Biochemist: One leucine sits second to last in the target's chain, and five of the binder's residues crowd around it. Before we look closer, what are the two molecules?

Structural biologist: The target is 2-amino-4-hydroxy-6-hydroxymethyldihydropteridine diphosphokinase from Caldilineae, an enzyme of folate synthesis, possibly shown as a single domain. The binder is a nanobody. Every structure here is modelled, and every gain, loss or tie is a calculated estimate, not a laboratory result.

Target sequence: MQVLITLGSNIDRERNIQRALAELERHPQLRVLAVSPVYITPAIGADGQPSAQPDFANAAVLAETDLDPAALRQTLRAIESAMGRIRTTDKFAARPIDLDLAFYGQEIIEVEGKQLPDPDVLRFPHIAIPLADIAGEWVHPQSGRTLAEIAADLMNRQMENLS
Starting nanobody: QVQLVETGGGSVQAGDSLTLSCAASERIFETYDIGWYRQVPGKEREPVAALFTTWHMTNYADSVEGRFTISRDNAKNTMYLRMSSLKPEDTAVYYCAAFRIDYSNRPSPYWGQGTQVTVSS

A model of the two together, with the target as the first chain:
């Protein structure tokens, strides 16, 4: 099964992204097929002023696996834990690494209370753009649009909202 | 306060080329997203081109793709719109914009005053 995984980090972000990629590439039950560019997203508050939050790094991976969705999610959580992530209720707390399953093939499923495909693929450029870089021709099973089209539409909406 | 000033507008004939410039009063083009918009009297301002700094991406309106090129020179704190193969329907007031986009917040743009471009058939 081919899967798409997103990566995010806002603590020691360059090193932590590279460490996470290395863990994915050497994992015996994953075969990494493609890696997106790493994007640095400035932390910007309202009104465009600098934020106290660190900048984020975002990337995506295309991989092949025989793991089922639940086993794959646990594998990703194990990598996060090994890298020192402590999950809290603060969604904006600093994170050494965040690994999320975005797609499990073309399946529309719920795994442990999480929807696949990840709904954030349709909402956020920092999710959609790295995915489009490595899997732009993939058709989203719910929207019927390719990942390249989804990324372009998100950017067009941002331009239109300036008017 | 950031001020944006457009220059390079004018009257040309269909098929001609024209380059618009936008100078900023502060060093912003390394970190801001930048764009060109245009407005025909009686219509809403519409996007023409954007350069998204965060994503290293450019975007063009369908009507100008292949004819217009957005660029910037960070050392000169200036952005440009090179317009080629101009058509009468490109006649408008052109505005430069600089903006930041937060994950969850709407953008807060700076706008220039506008420069007229007129294309005669």
């Amino acid at each position: 099964m081919q899967v798409l995984i997103t990566l995010g980090s806002n603590i020691d972000r360059e090193r932590n992204i590279q460490r996470a990629l290395a863990e994915l590439e050497r994992h015996p039950q994953l075969r990494v097929l493609a890696v997106s560019p790493v994007y640095i997203t400035p932390a910007i508050g309202a009104d465009g002023q600098p934020s106290a939050q660190p900048d984020f790094a975002n990337a995506a991976v295309l991989a092949e696996t025989d793991l089922d969705p639940a086993a794959l999610r646990q594998t990703l959580r194990a990598i996060e834990s090994a890298m020192g992530r402590i999950r809290t209720t603060d969604k904006f707390a600093a994170r050494p690494i965040d690994l999320d399953l975005a797609f499990y093939g073309q399946e529309i499923i719920e795994v442990e209370g999480k929807q696949l495909p990840d709904p954030d693929v349709l909402r956020f450029p920092h999710i959609a753009i790295p995915l489009a870089d490595i899997a732009g021709e993939w058709v989203h099973p719910q929207s019927g649009r390719t990942l390249a089209e989804i990324a372009a539409d998100l950017m067009n909406r941002q331009m239109e909202n300036l008017s | 306060q950031v001020q944006l000033v457009e220059t390079g507008g004018g009257s040309v004939q269909a098929g001609d080329s024209l380059t618009l410039s936008c100078a900023a009063s502060e060093r912003i083009f390394e970190t801001y997203d930048i764009g060109w918009y245009r407005q025909v009297p009686g219509k809403e301002r519409e996007p023409v081109a954007a350069l998204f700094t965060t994503w290293h991406m450019t975007n063009y309106a369908d009507s100008v793709e292949g004819r217009f090129t957005i660029s910037r020179d960070n050392a000169k704190n200036t952005m440009y719109l090179r317009m080629s193969s101009l058509k009468p329907e490109d006649t408008a007031v052109y505005y430069c914009a600089a903006f930041r986009i937060d994950y969850s917040n709407r953008p807060s743009p700076y706008w220039g005053q506008g420069t007229q471009v007129t294309v005669s058939s």

Biochemist: I'm counting residues straight along each chain, not by an antibody scheme. Which contacts does the starting design make?

Structural biologist: The leucine is the target's L162. The binder's Y37 and W111, from the framework, and F99, P107 and P109, from CDR3, all pack against it. Next to it, the target's M159 meets the binder's P47, A50, F52 and N59. Farther along, W55 in CDR2 lies against the target's Y39, P125, H126, I129 and M155, while Y103 in CDR3 reaches T41 and H126. This design is our first baseline.

Biochemist: Start with CDR3, then. The first variant carries two edits, F99R and I101V. F99 packs on the target's L162, and I101 packs on its Q158. How does the pair fare?

Structural biologist: It is a poorer predicted binder than the baseline, which stays in place. The model of the variant is too uncertain to show where R99 and V101 go. F99R puts a positive charge where an aromatic ring met a nonpolar leucine, which probably hurts. I101V only trims a nonpolar side chain, but the two edits come together, so the loss can't be assigned to either.

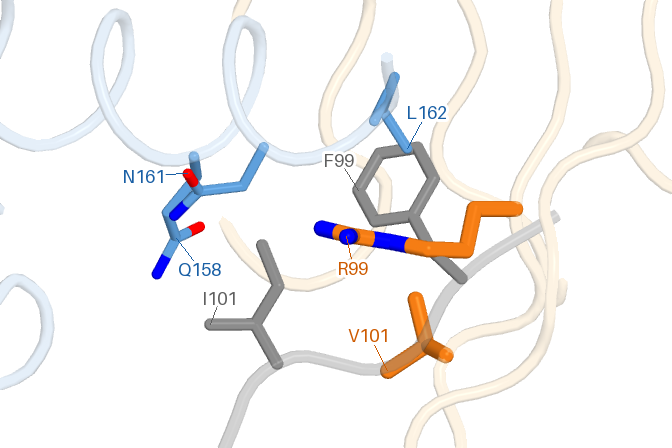
F99R and I101V, with the old side chains in gray, the new ones in orange and the target's Q158, N161 and L162 in blue. These views use one predicted model apiece and draw its polar contacts as dashes; only those that persist from model to model count as bonds in the text.

Biochemist: The next variant has a single edit at that position, F99E. What happens with a negative charge beside L162?

Structural biologist: It underperforms the baseline in silico by a wide margin. Again the model gives no dependable placement for the new side chain, so the old contact is our only guide. The likely reason is that a charged glutamate is a bad exchange for a ring resting on leucine. This time no second edit clouds the reading, and the baseline is unchanged.

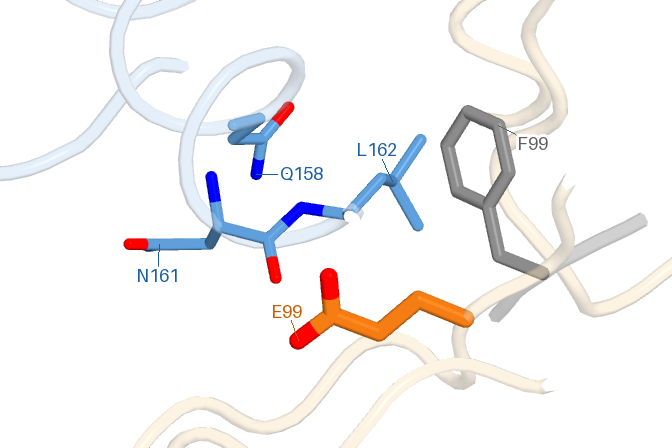
F99E beside the target's Q158, N161 and L162.

Biochemist: Now a variant with A50S in CDR2 and D102P in CDR3. A50 packs on the target's M159, whereas D102 makes only marginal contact with I44. Does the pair help or hurt?

Structural biologist: The pair is predicted to be damaging, so the baseline holds. There is no reliable view of either new side chain at the interface. A50S adds a small polar group facing a methionine, and D102P swaps an acidic residue for a rigid one. Either could matter, and the contacts don't settle which does.

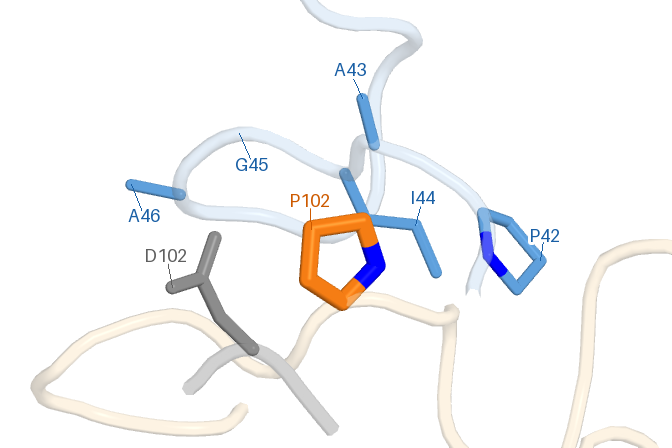
D102P, laid onto the earlier design's pose, near the target's P42, A43, I44, G45 and A46.

Biochemist: Further along CDR3, S108 has no lasting contact with the target. The edit is S108Y, a small polar residue replaced by a large aromatic one. What do the predictions say?

Structural biologist: This variant scores far above the baseline and replaces it. Y108 now packs on the target's I44 and G48, where the serine touched nothing. The gain plausibly comes from the ring's added size and nonpolar surface. Other binder residues also pick up contacts: R100 with P42, D102 with I44, and N105 through a hydrogen bond to Q158.

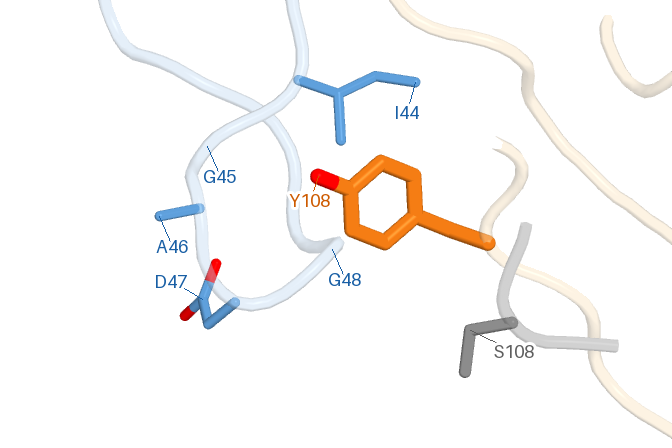
S108Y facing the target's I44, G45, A46, D47 and G48.

Biochemist: With Y108 in the baseline, the next edit is in CDR2: M57R. M57 packs on the target's I129 and M155, and the acidic D133 is close by. Is arginine accepted there?

Structural biologist: It is predicted to be advantageous, and M57R joins the baseline. R57 keeps the packing on M155 and gives up I129, but it forms a salt bridge with D133 and a hydrogen bond to Y39. Pairing a positive side chain with the target's aspartate is the probable benefit, as methionine has no charge to offer.

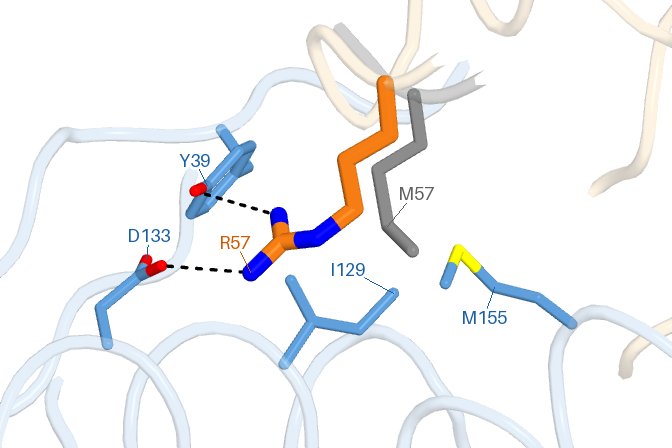
M57R with the target's Y39, I129, D133 and M155.

Biochemist: Back to CDR3. In the current baseline, Y103 packs on the target's T41, F56 and H126. The edit is Y103T. How does the smaller side chain do?

Structural biologist: It scores below the baseline, so Y103 stays. T103 still packs on T41 and F56 but no longer reaches H126. Threonine is smaller and has no ring, which may be why it covers less of this patch.

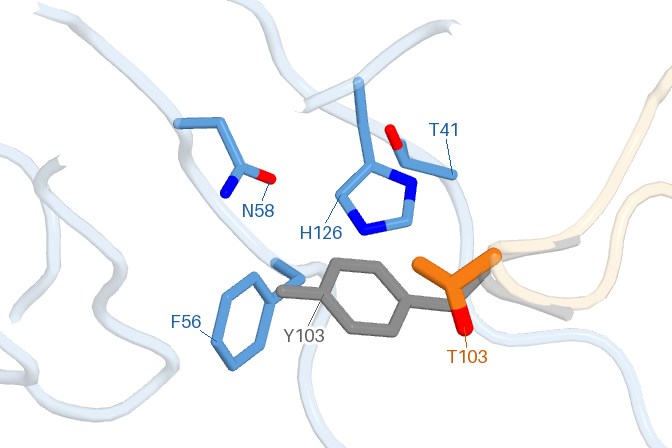
Y103T near the target's T41, F56, N58 and H126.

Biochemist: Same position, but now Y103F, which keeps the ring and drops the hydroxyl. What changes?

Structural biologist: Almost nothing: the predictions put it level with the baseline, and the edit isn't carried forward. F103 packs on F56 and H126, though its contact with T41 is gone. It seems the hydroxyl adds little here as long as the aromatic ring remains.

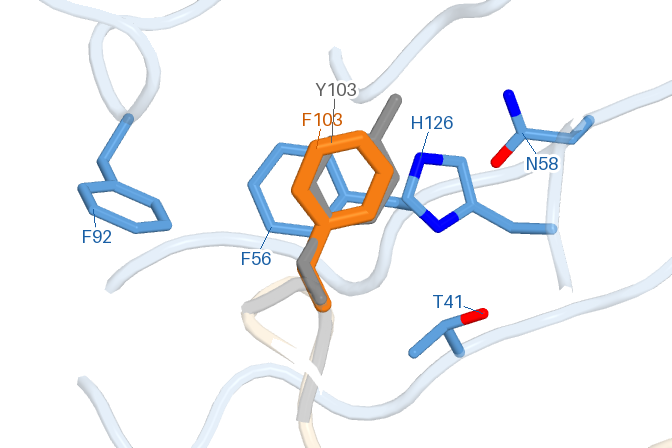
Y103F with the target's T41, F56, N58, F92 and H126.

Biochemist: The following variant combines two CDR2 edits. R57M undoes the arginine at 57, and N59T changes a residue that hydrogen-bonds to the target's N156 and packs on M159. What's the verdict?

Structural biologist: Together they make a poorer predicted binder, and the baseline keeps both R57 and N59. M57 retains only M155, losing the salt bridge with D133 and the hydrogen bond to Y39. T59 has no stable contact with the target at all. Losing the charge pair with D133 likely contributes, but N59T may well add to the damage.

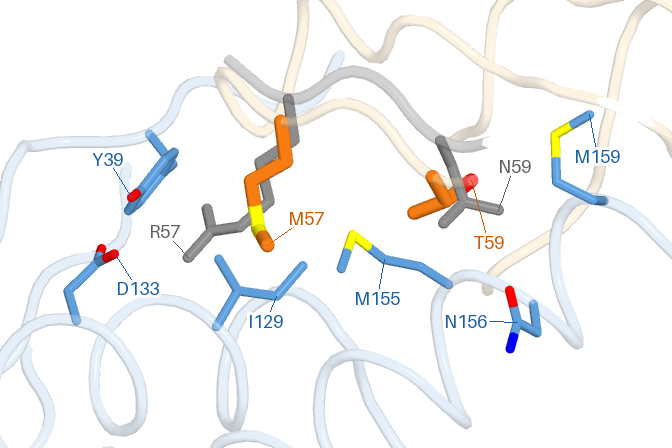
R57M and N59T around the target's Y39, I129, D133, M155, N156 and M159.

Biochemist: Two CDR3 positions we've already visited come up together: F99M, beside the target's L162, and Y103S, in the patch formed by T41, F56 and H126. Where does this variant land?

Structural biologist: Far below the baseline, which therefore stands. M99 still packs on L162, while S103 keeps F56 and loses T41 and H126. The smaller, ringless serine is the more visible loss, though the contacts can't show how much F99M adds to it.

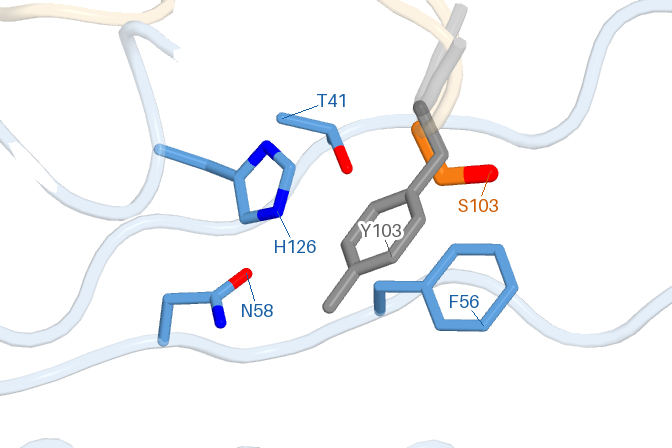
Y103S near the target's T41, F56, N58 and H126.

Biochemist: Next to that patch, S104 has no steady contact with the target. The edit is S104N. Does it register?

Structural biologist: It is predicted to be tolerated, with no real change in either direction, and the baseline remains as it was. N104 doesn't settle against the target either. With no contact before or after, a flat result is unsurprising.

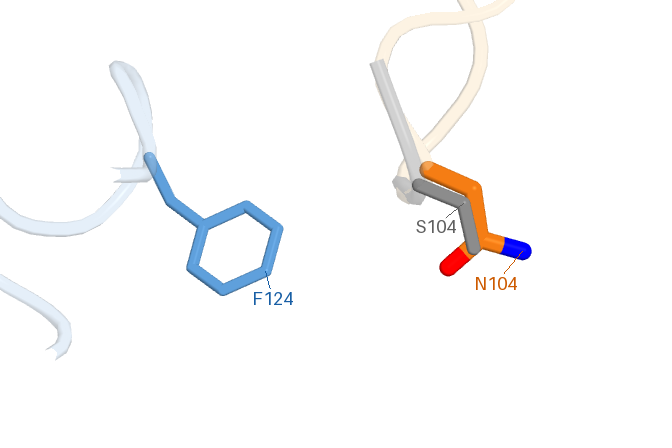
S104N near the target's F124.

Biochemist: Position 103 once more, this time with a larger aromatic residue: Y103W. How does tryptophan compare with tyrosine?

Structural biologist: It underperforms the baseline in silico, so tyrosine stays. W103 packs on F56 but loses T41 and H126. Elsewhere, R100 gains I44 and P107 gains N161, yet the prediction still falls. Tryptophan's greater bulk may suit this patch poorly, so being aromatic isn't enough by itself.

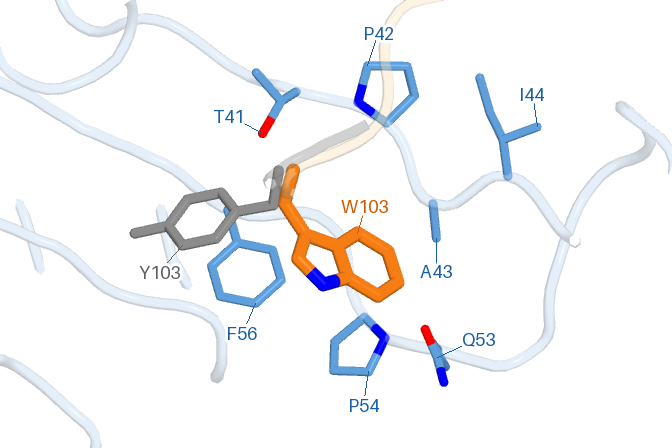
Y103W with the target's T41, P42, A43, I44, Q53, P54 and F56.

Biochemist: Another pair: N59R in CDR2, where N59 meets the target's N156 and M159, and Y108F in CDR3, where Y108 packs on I44 and G48. What do they do together?

Structural biologist: The variant outperforms the baseline and becomes the new one. R59 keeps the hydrogen bond to N156 and the packing on M159, and adds A152 and M155. F108 holds the same two contacts as Y108. The longer arginine covering more of the target is a reasonable explanation, but the edits were not tested apart, so Y108F could have a share in the gain.

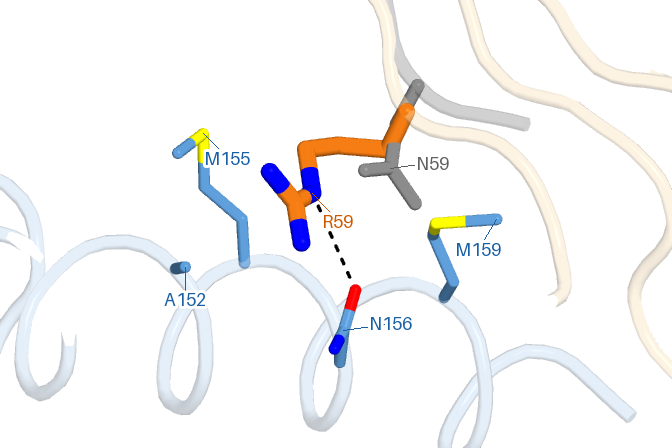
N59R with the target's A152, M155, N156 and M159.

Biochemist: From that baseline, F99Y comes with Y103S. F99 still rests on the target's L162, and Y103 still packs on T41, F56 and H126. What's the outcome?

Structural biologist: A poorer predicted binder, and neither edit is kept. Y99 holds on to L162, but S103 makes only faint contact with T41 and P42. The loss of the large ring at 103 fits the result. Contacts to S163 from the binder's Y37 and R45 also disappear, so F99Y can't be cleared.

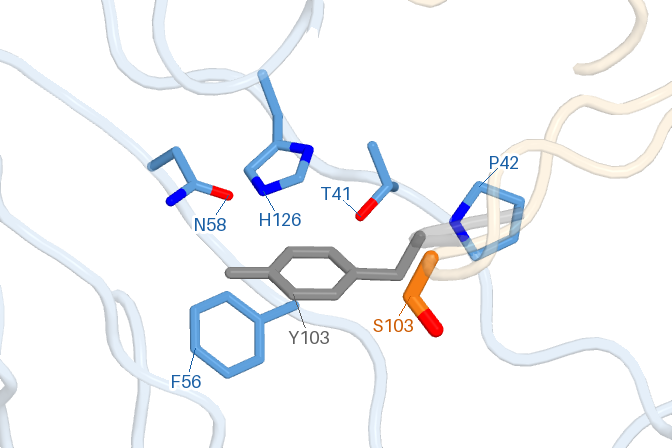
Y103S near the target's T41, P42, F56, N58 and H126.

Biochemist: Now R59N, which restores the original asparagine, together with R106G in CDR3. R106 hydrogen-bonds to the backbone of the target's I44. How does this variant score?

Structural biologist: Far below the baseline, which is unchanged. N59 keeps its hydrogen bond to N156 but loses the packing on A152, M155 and M159. G106, having no side chain, makes no lasting contact. Both edits remove interactions, so both are suspects, and the result doesn't divide the blame.

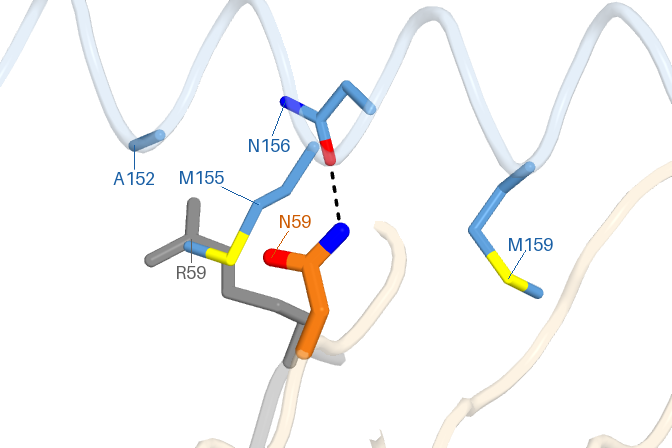
R59N with the target's A152, M155, N156 and M159.

Biochemist: S104 again, now as S104M, a longer and nonpolar side chain. Does it find anything to hold?

Structural biologist: No, and the variant comes out on a par with the baseline, which stays. M104 has no steady contact with the target, just like the serine. A few contacts shift elsewhere, with W55 gaining T41 while Y103 loses it, but they bring no predicted benefit.

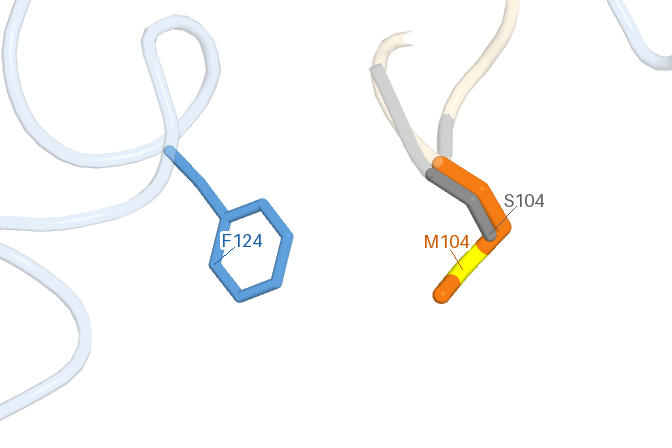
S104M near the target's F124.

Biochemist: The next variant takes both CDR2 arginines back to the starting residues: R57M and R59N. What does that do?

Structural biologist: It is predicted to be strongly damaging, and the baseline is kept. M57 packs on M155 but loses D133 and Y39. N59 keeps N156 and M159 but gives up A152 and M155. Losing the positive charge opposite D133 and the reach of R59 probably both matter, in proportions this variant can't reveal.

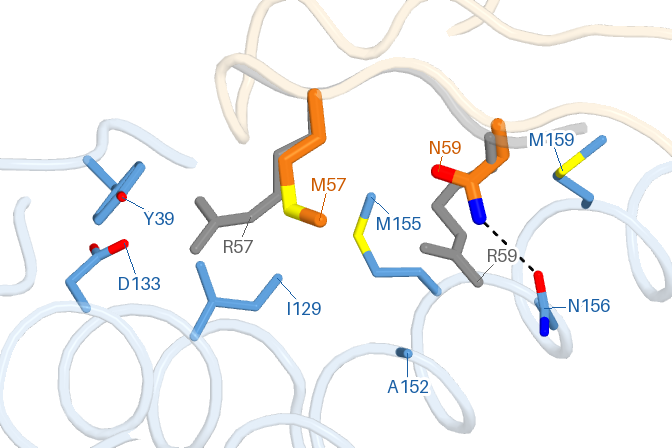
R59N and R57M around the target's Y39, I129, D133, A152, M155, N156 and M159.

Biochemist: That was the last variant. Which design finishes on top?

Structural biologist: The baseline set by N59R and Y108F. Relative to the start it carries M57R, N59R and S108F, and it is a far better predicted binder than the starting design.

Final design: QVQLVETGGGSVQAGDSLTLSCAASERIFETYDIGWYRQVPGKEREPVAALFTTWHRTRYADSVEGRFTISRDNAKNTMYLRMSSLKPEDTAVYYCAAFRIDYSNRPFPYWGQGTQVTVSS

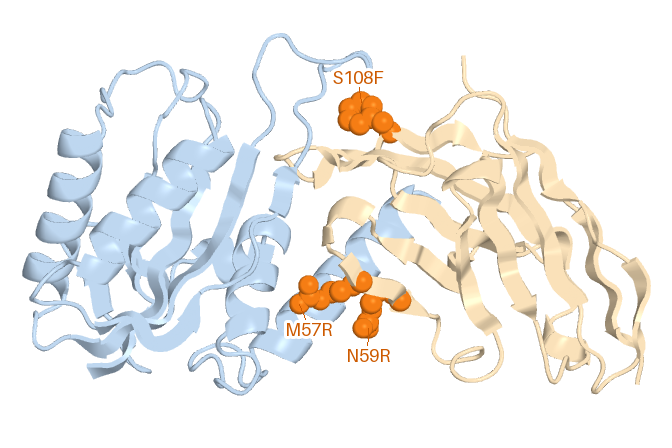
The whole final complex, with the target in pale blue, the binder in pale orange and the side chains that differ from the start as orange spheres.

Biochemist: So what does this target want from a binder?

Structural biologist: The predictions favor a nonpolar aromatic residue at 99, against the target's L162. Glutamate alone is very costly there, and arginine fails in a pair, so charge is best avoided. Methionine and tyrosine appear only alongside Y103S, which leaves them unresolved.

At 103, the patch of T41, F56 and H126 favors tyrosine or phenylalanine. Threonine is too little and tryptophan also loses ground; serine appears only in losing pairs.

Biochemist: And the positions that changed?

Structural biologist: At 57, arginine is favored, since it can pair with the target's D133. At 59, arginine looks best for its wider contact with A152, M155 and M159, though it was never tested alone. At 108, a large aromatic residue is favored over serine, to cover I44 and G48; tyrosine and phenylalanine make the same contacts, and no variant compares them directly.

Position 104 seems free to vary, with little to gain. A50, I101, D102 and R106 were altered only in losing pairs, so the cautious choice is to leave them alone. Above all, the predictions warn against charge beside L162, a small side chain at 103, and giving up the arginines that face D133 and the M155–M159 stretch.